Fitting a nanobody to the strands of GrlR

A site built mostly from beta strands, with oily side chains lying beside polar and charged ones, poses a chemical puzzle: covering the oily groups tends to be favorable, but stripping water from their neighbors is costly unless they find new partners. A nanobody faces such a site on GrlR, a negative regulator of type III secretion from Acetobacter. All structures and binding outcomes here come from computation, not measurement.

Target sequence: MHMEDGLYAVNFSTANDSGSGVFYVRNNIIRGGDSGMAYFGSYSEDQNGNILGVLRISTHDSSVTSVFGPQAKDFDLIVKGQHNSGNLNLTAIAPDLGNASMKITGRRLLG

Starting nanobody: EVQLVESGGGTVQPGGSLRLSCEVSGTIFRILLMGWDRQAPGKQRELVATITSGGYTDYADSVKGRFAISRDKDKNTVYLEMNNLKPEDTAVYYCDVWLVNRRTGEPYKSWGQGTQVTVSS

Residues are numbered sequentially along each chain, not by an antibody scheme, and the nanobody's binding loops are CDR1, CDR2 and CDR3. Each round makes substitutions in the incumbent, the best design so far, and is judged against it.

Round 1. Problem: Do S53N and G105S disrupt the binder's association with the target? Solution: Yes, predicted association suffers. In the starting design, binder S53 in CDR2 grazes target P95, and binder G105 in CDR3 grazes target R56. The variant cannot be placed reliably, which such faint contacts do not explain. The starting design stays.

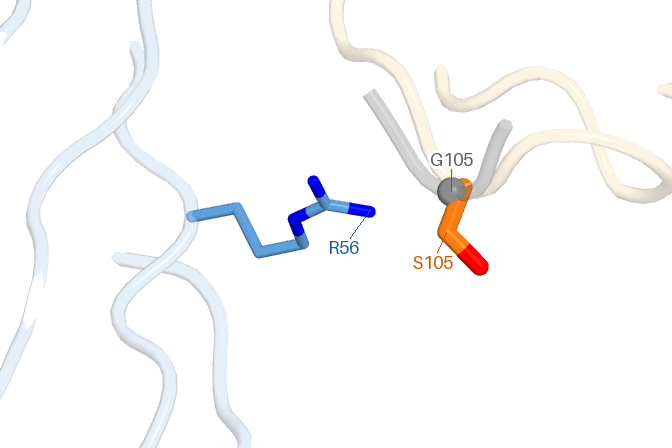
G105S beside target R56, with the old side chain gray, the new one orange and target residues blue, as in every close-up. Throughout, dashed lines are the polar contacts of just the one model drawn; only those that persist from model to model count as bonds in the text.

Round 2. Problem: Should we expect L32W and G105N to leave binding intact, or change it? Solution: Expect a change for the worse. Binder L32 in CDR1 rests against target D76, whereas the variant has no dependable binding position. Tryptophan may be too bulky here, though the loss of glycine's flexibility could also matter. Neither substitution is kept.

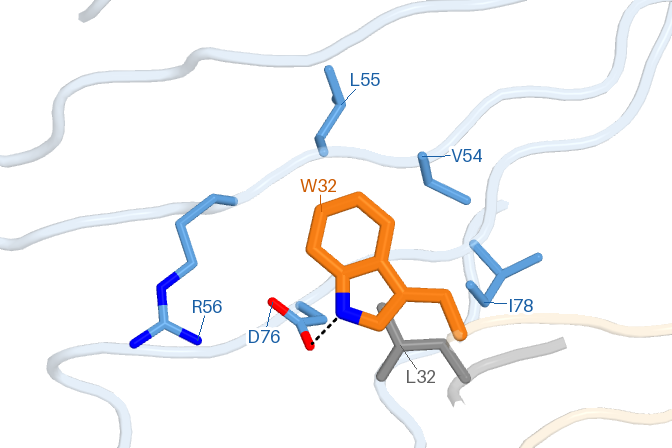
L32W with target V54, R56, D76 and I78.

Round 3. Problem: Weaker or stronger, the binder with I31L and W98I? Solution: Weaker, by prediction, so both are dropped. Binder I31 has no consistent partner, but W98 in CDR3 lies against target S42 and V54. The variant's placement is uncertain. Plausibly, isoleucine cannot cover the strands as tryptophan's broad ring does.

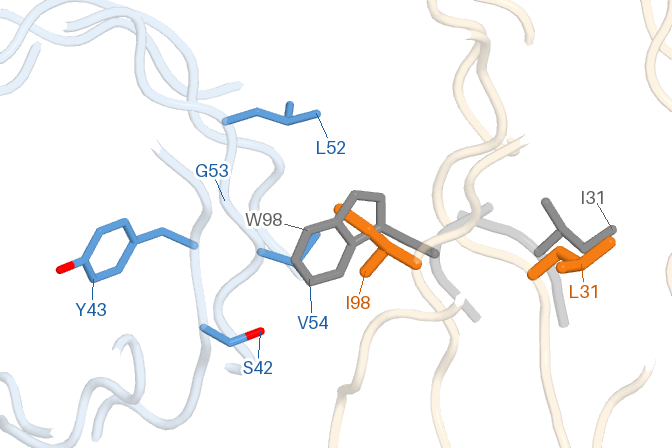
W98I and I31L with target S42, Y43, L52, G53 and V54.

Round 4. Problem: Given Y56Q and P107D, would the binder hold the target more firmly? Solution: Yes, more firmly in the model, and this variant becomes the incumbent. In CDR3, P107 lay against target V54, L55 and R56; D107 instead meets target G41 and V54 and hydrogen-bonds to S42, a bond that proline's side chain cannot make. In CDR2, Q56 keeps tyrosine's contact with target I93 and adds N99. The whole binder shifts, bringing its L32 onto target V54 and I78 and its W98 onto target L52. Binder R30 escapes the like charge of target R56, while binder L47 leaves target L52. The new bond and reduced repulsion may both help, but neither substitution can be credited alone.

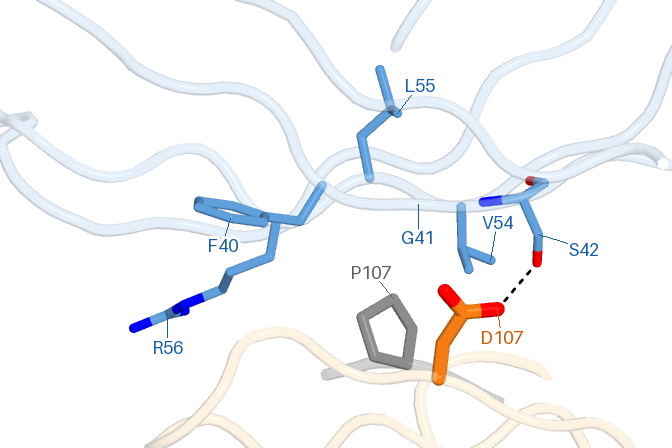
P107D with target G41, S42, V54, L55 and R56.

Round 5. Problem: With W98Y and D107P, is binding tightened or loosened? Solution: Greatly loosened, by the look of the prediction. The incumbent's W98 spreads across target Y43, L52, G53 and V54. Tyrosine offers a smaller ring, and proline removes the carboxylate suited to target S42. Either loss might explain why no convincing complex emerges, and the incumbent stands.

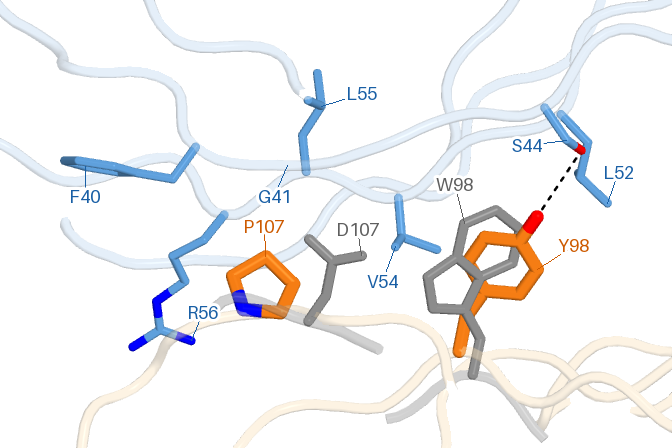
W98Y and D107P with target G41, S44, L52 and V54.

Round 6. Problem: Is it correct to say that the variant with L33A, G54S and D107P outperforms the incumbent? Solution: No, it is predicted to underperform and is set aside. Binder L33 in CDR1 nestles against target L52 and I78, while the shorter alanine makes no lasting contact. Binder G54 in CDR2 forms a backbone hydrogen bond to target N99, which serine only brushes. Binder P107 meets target F40, without aspartate's bond to S42. Binder R30 also returns near the positive target R56, and a new hydrogen bond from binder K109 to target S44 apparently cannot compensate.

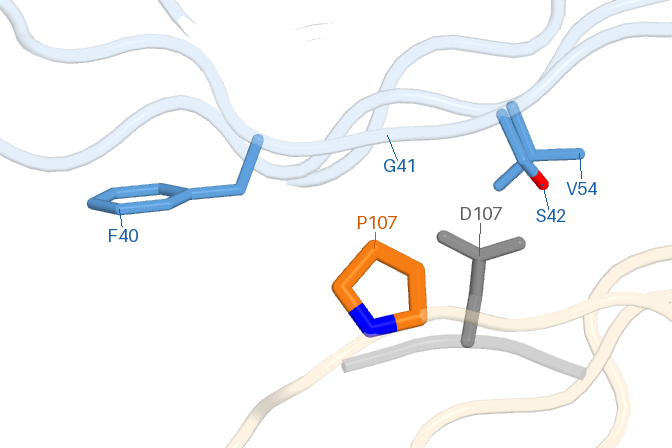
D107P with target F40, G41, S42 and V54.

Round 7. Problem: Do R102F and D107E disrupt association? Solution: Yes, modelled association is severely disrupted, and neither is retained. Binder R102 in CDR3 forms salt bridges with target D76 and D96, although it sits near the positive R56. Phenylalanine removes that charge, while glutamate's extra carbon may misalign the acid that bonds to target S42. With no trustworthy complex for the variant, these remain inferences.

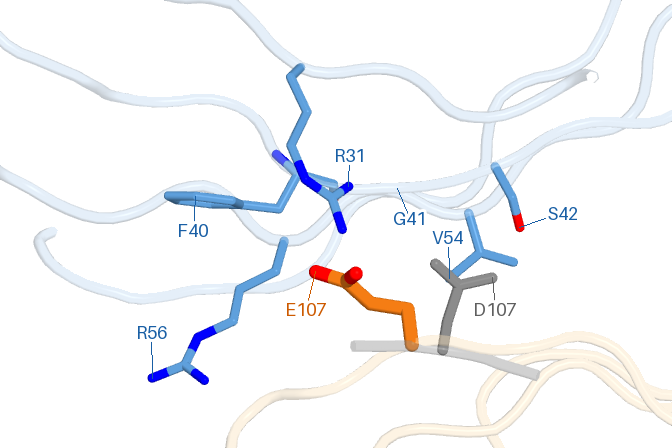
D107E with target R31, G41, S42, V54 and R56.

Round 8. Problem: Should we expect binding to stay intact with L32N and D107S, or to change? Solution: Expect it to change much for the worse. Binder L32 contacts target V54, D76 and I78, a largely oily setting that probably suits a polar amide poorly. Serine at binder position 107 can hydrogen-bond but lacks aspartate's reach and charge. The variant finds no clear placement and is discarded.

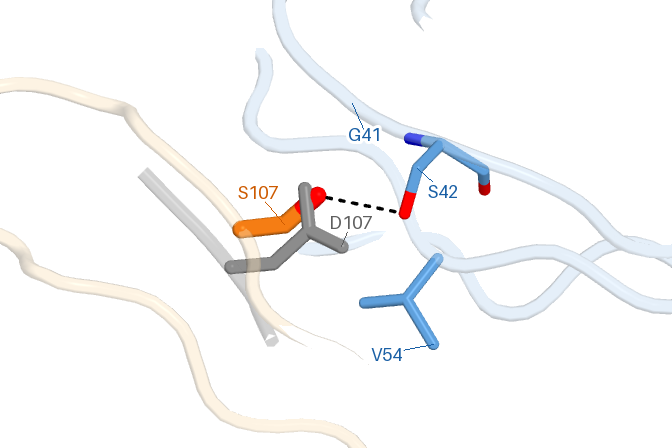
D107S with target G41, S42 and V54.

Round 9. Problem: Weaker or stronger, the binder with L32M and L33A? Solution: Far weaker, as computed, so the incumbent remains. Together these CDR1 leucines cover target L52, V54, D76 and I78. Methionine is more flexible and alanine much smaller, suggesting that nonpolar character needs a matching shape, though the new contacts cannot be reliably modelled.

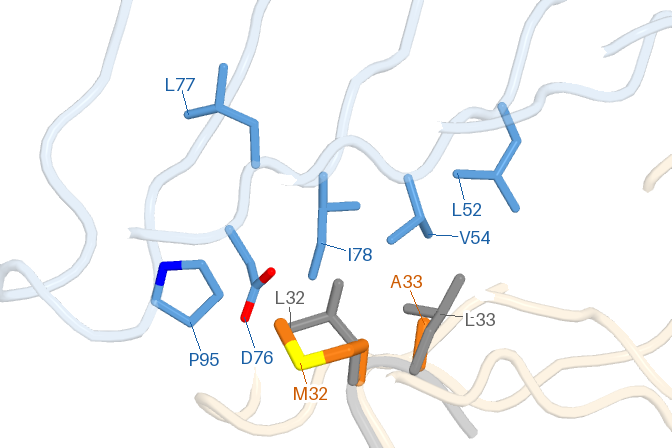
L32M and L33A with target L52, V54, D76 and I78.

Round 10. Problem: Given S53P, R102K and D107N, would the binder hold on more firmly? Solution: No, less firmly by prediction, and the variant is dropped. Binder P53 loses serine's light touch on target P95. Binder K102 stays positive yet loses arginine's salt bridges to target D76 and D96. Binder N107 hydrogen-bonds to the backbone of target V54 instead of to S42, and binder L32 slips off target I78. Similar side chains need not keep the same partners.

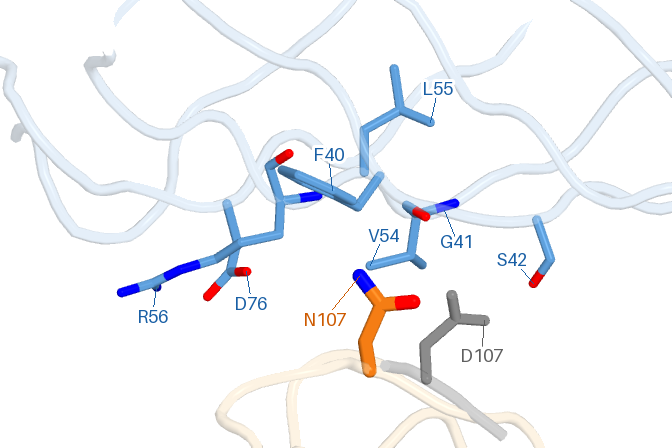
D107N with target G41, S42, V54, L55 and R56.

Round 11. Problem: With L33I, G54V and E106K, is binding tightened or loosened? Solution: Tightened, according to the model, and all three pass into a new incumbent. Binder I33 keeps target L52 and trades I78 for target V54. The binder's own V54 gives up glycine's backbone hydrogen bond but settles against target I93, P95 and N99, plausibly burying more nonpolar surface. Binder position 106 has no regular partner just before or after the change. Elsewhere, binder T50 loses a hydrogen bond to target K80, and binder R102 no longer crowds the like charge of target R56. The individual contributions cannot be separated.

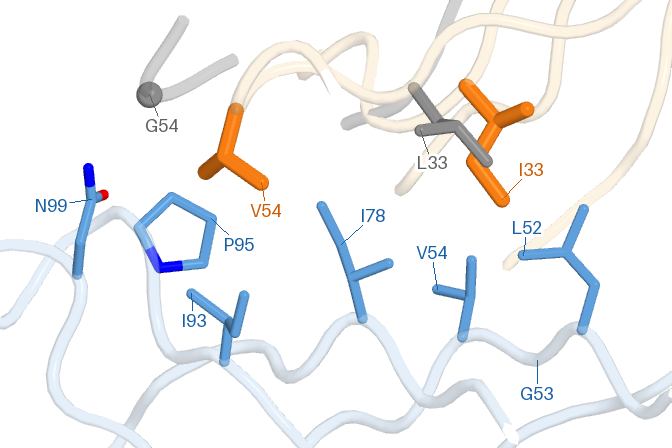
L33I and G54V with target L52, V54, I78, I93, P95 and N99.

Round 12. Problem: Is it correct that the variant with L32V and G105Y outperforms the incumbent? Solution: No, its predicted binding falls far short, and it is not kept. Binder Y105 reaches target F40, R56 and S58, hydrogen-bonding to the serine, where glycine only skimmed R56. But the shorter binder V32 retains only target V54, losing D76 and I78. The added contacts may be worth less than the lost ones, or replacing glycine may carry its own cost.

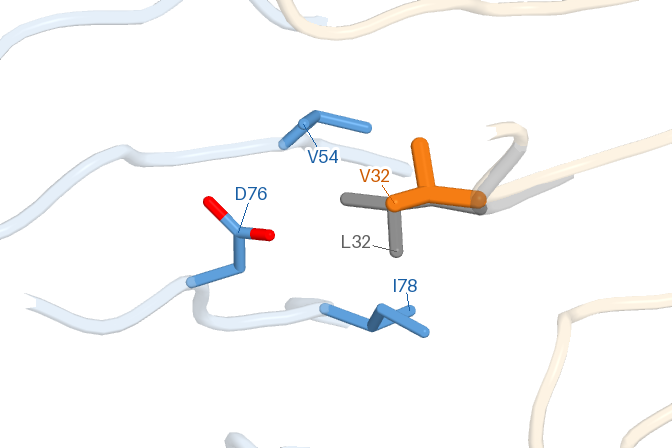
L32V with target V54, D76 and I78.

Round 13. Problem: Do I33R and D107N disrupt association? Solution: Yes, the predicted disruption is large, and the incumbent holds. Arginine brings a long, charged side chain to where binder I33 meets the oily target L52 and V54, probably a costly place to bury it. Asparagine also neutralizes the binder's partner for target S42. The resulting complex is too uncertain to inspect.

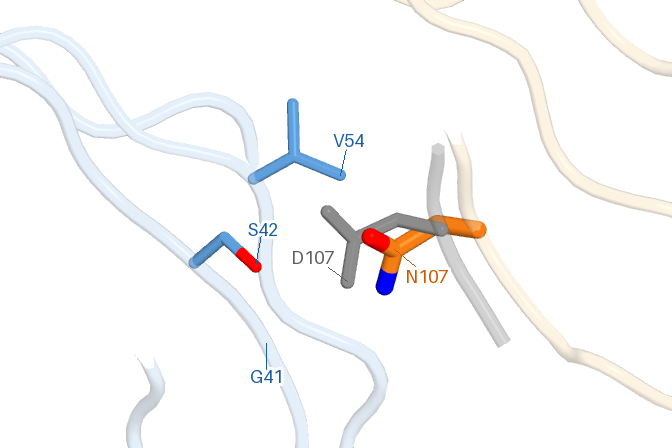
D107N, overlaid on the earlier design's pose, with target G41, S42 and V54.

Round 14. Problem: Should we expect I33T and D58S to leave binding intact, or change it? Solution: Expect a large change for the worse, so neither is adopted. Threonine is branched like isoleucine but brings a hydroxyl toward target L52 and V54. Serine cannot replace the salt bridge from binder D58 in CDR2 to target K80. Either could account for the lack of a settled binding mode.

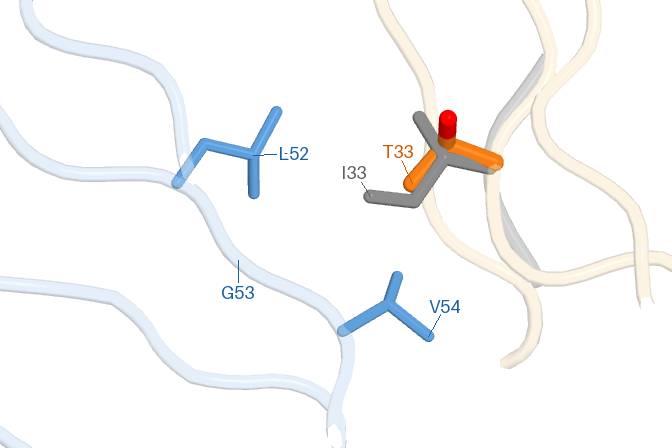
I33T, overlaid on the earlier design's pose, with target L52, G53 and V54.

Round 15. Problem: Weaker or stronger, the binder with T52R and W98E? Solution: Much weaker in the prediction, leaving the incumbent in place. Binder T52 in CDR2 leans on target I78, and binder W98 spans target S42, Y43, L52, G53 and V54. Both substitutions aim charges at uncharged surface, and glutamate also sacrifices the ring. That is a likely cause, although no credible complex is available to check it.

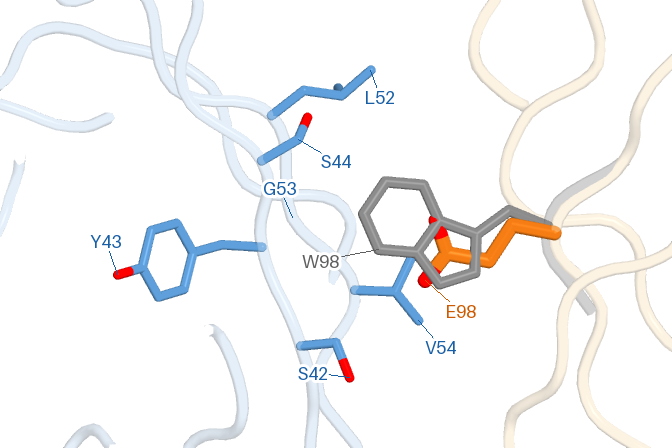
W98E, overlaid on the earlier design's pose, with target S42, Y43, L52, G53 and V54.

Round 16. Problem: Given S53W, T57H and D107W, would the binder grip more firmly? Solution: No, its computed grip is far less firm, and all three are dropped. In CDR2, S53 lightly touches target I78 and P95, and binder T57 just reaches target K80. Rings may crowd these margins, while tryptophan replaces the small acid fitted against target G41 and S42. Where the variant would sit is unclear.

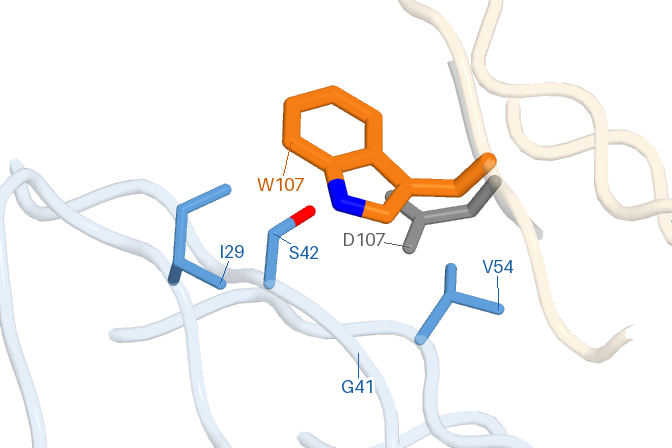
D107W with target I29, G41, S42 and V54.

Round 17. Problem: With R30N and V100I, is binding tightened or loosened? Solution: Tightened, by the look of the model, making this the incumbent. In CDR1, N30 replaces arginine's salt bridges to target D76 and D96 with hydrogen bonds to the same acids. In CDR3, V100 only skirted target V54, R56 and D76, whereas isoleucine, a carbon larger, sits snugly against them. Better filling of space, a polar group that is cheaper to bury, or both may be responsible.

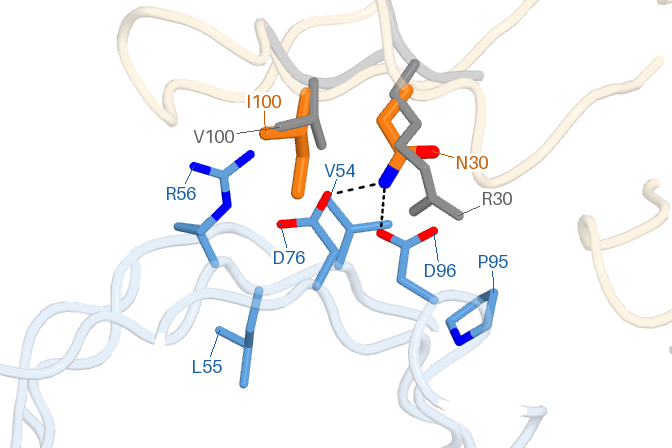
V100I and R30N with target V54, R56, D76 and D96.

Round 18. Problem: Is it correct that the variant with L32F and Q56I outperforms the incumbent? Solution: No, it is predicted to underperform by a wide margin and is set aside. Binder L32 fits against target V54, D76 and I78, where a rigid ring may be too large. Binder Q56 now lies along target K80, and isoleucine removes its polar tip. The model cannot place the variant with any certainty.

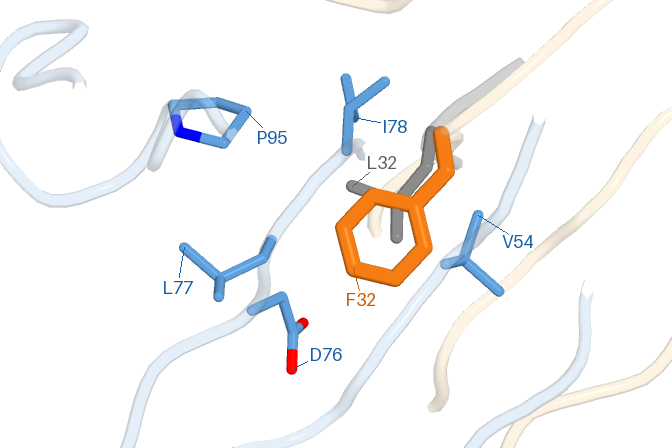
L32F, overlaid on the earlier design's pose, with target V54, D76 and I78.

The best design overall comes from round 17 and carries R30N, L33I, G54V, Y56Q, V100I, E106K and P107D. It is predicted to bind far better than the start, with a confidently modelled interface.

Final nanobody: EVQLVESGGGTVQPGGSLRLSCEVSGTIFNILIMGWDRQAPGKQRELVATITSVGQTDYADSVKGRFAISRDKDKNTVYLEMNNLKPEDTAVYYCDVWLINRRTGKDYKSWGQGTQVTVSS

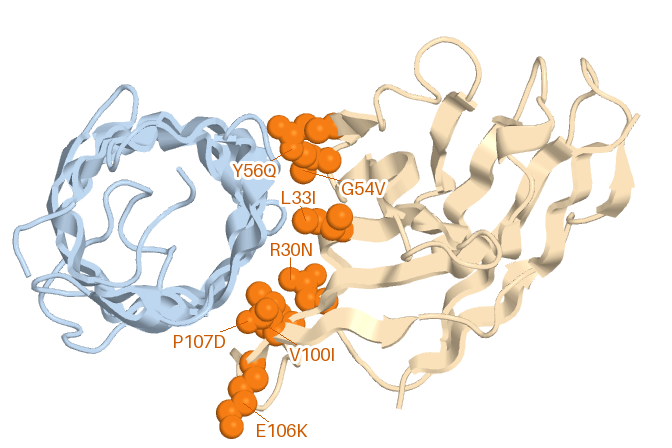
The whole final complex, with the target pale blue, the binder pale orange and side chains that differ from the start as orange spheres.

The predictions favor a closely fitted nonpolar cover over target L52, V54 and I78. The binder supplies it with leucine at 32, isoleucines at 33 and 100, and a broad tryptophan at 98, supported by the compact T52. A valine at binder position 54 extends the cover to target I93 and P95.

Around this center, they favor matched polar partners: binder N30 for target D76 and D96, binder D58 and Q56 for target K80, and binder D107 for target S42. Every variant that replaces D107 fares worse, although each carries other substitutions, so this preference, like the others, is inferred from combined changes.

The predictions argue against shrinking, enlarging or adding polarity to binder L32, putting alanine or a polar residue at 33, reducing the ring at 98, and pointing charges at the oily center. No variant replacing binder G105 improves on its incumbent, even with added contacts. What the models favor is side chains whose size and shape fit these strands while keeping the surrounding polar groups paired.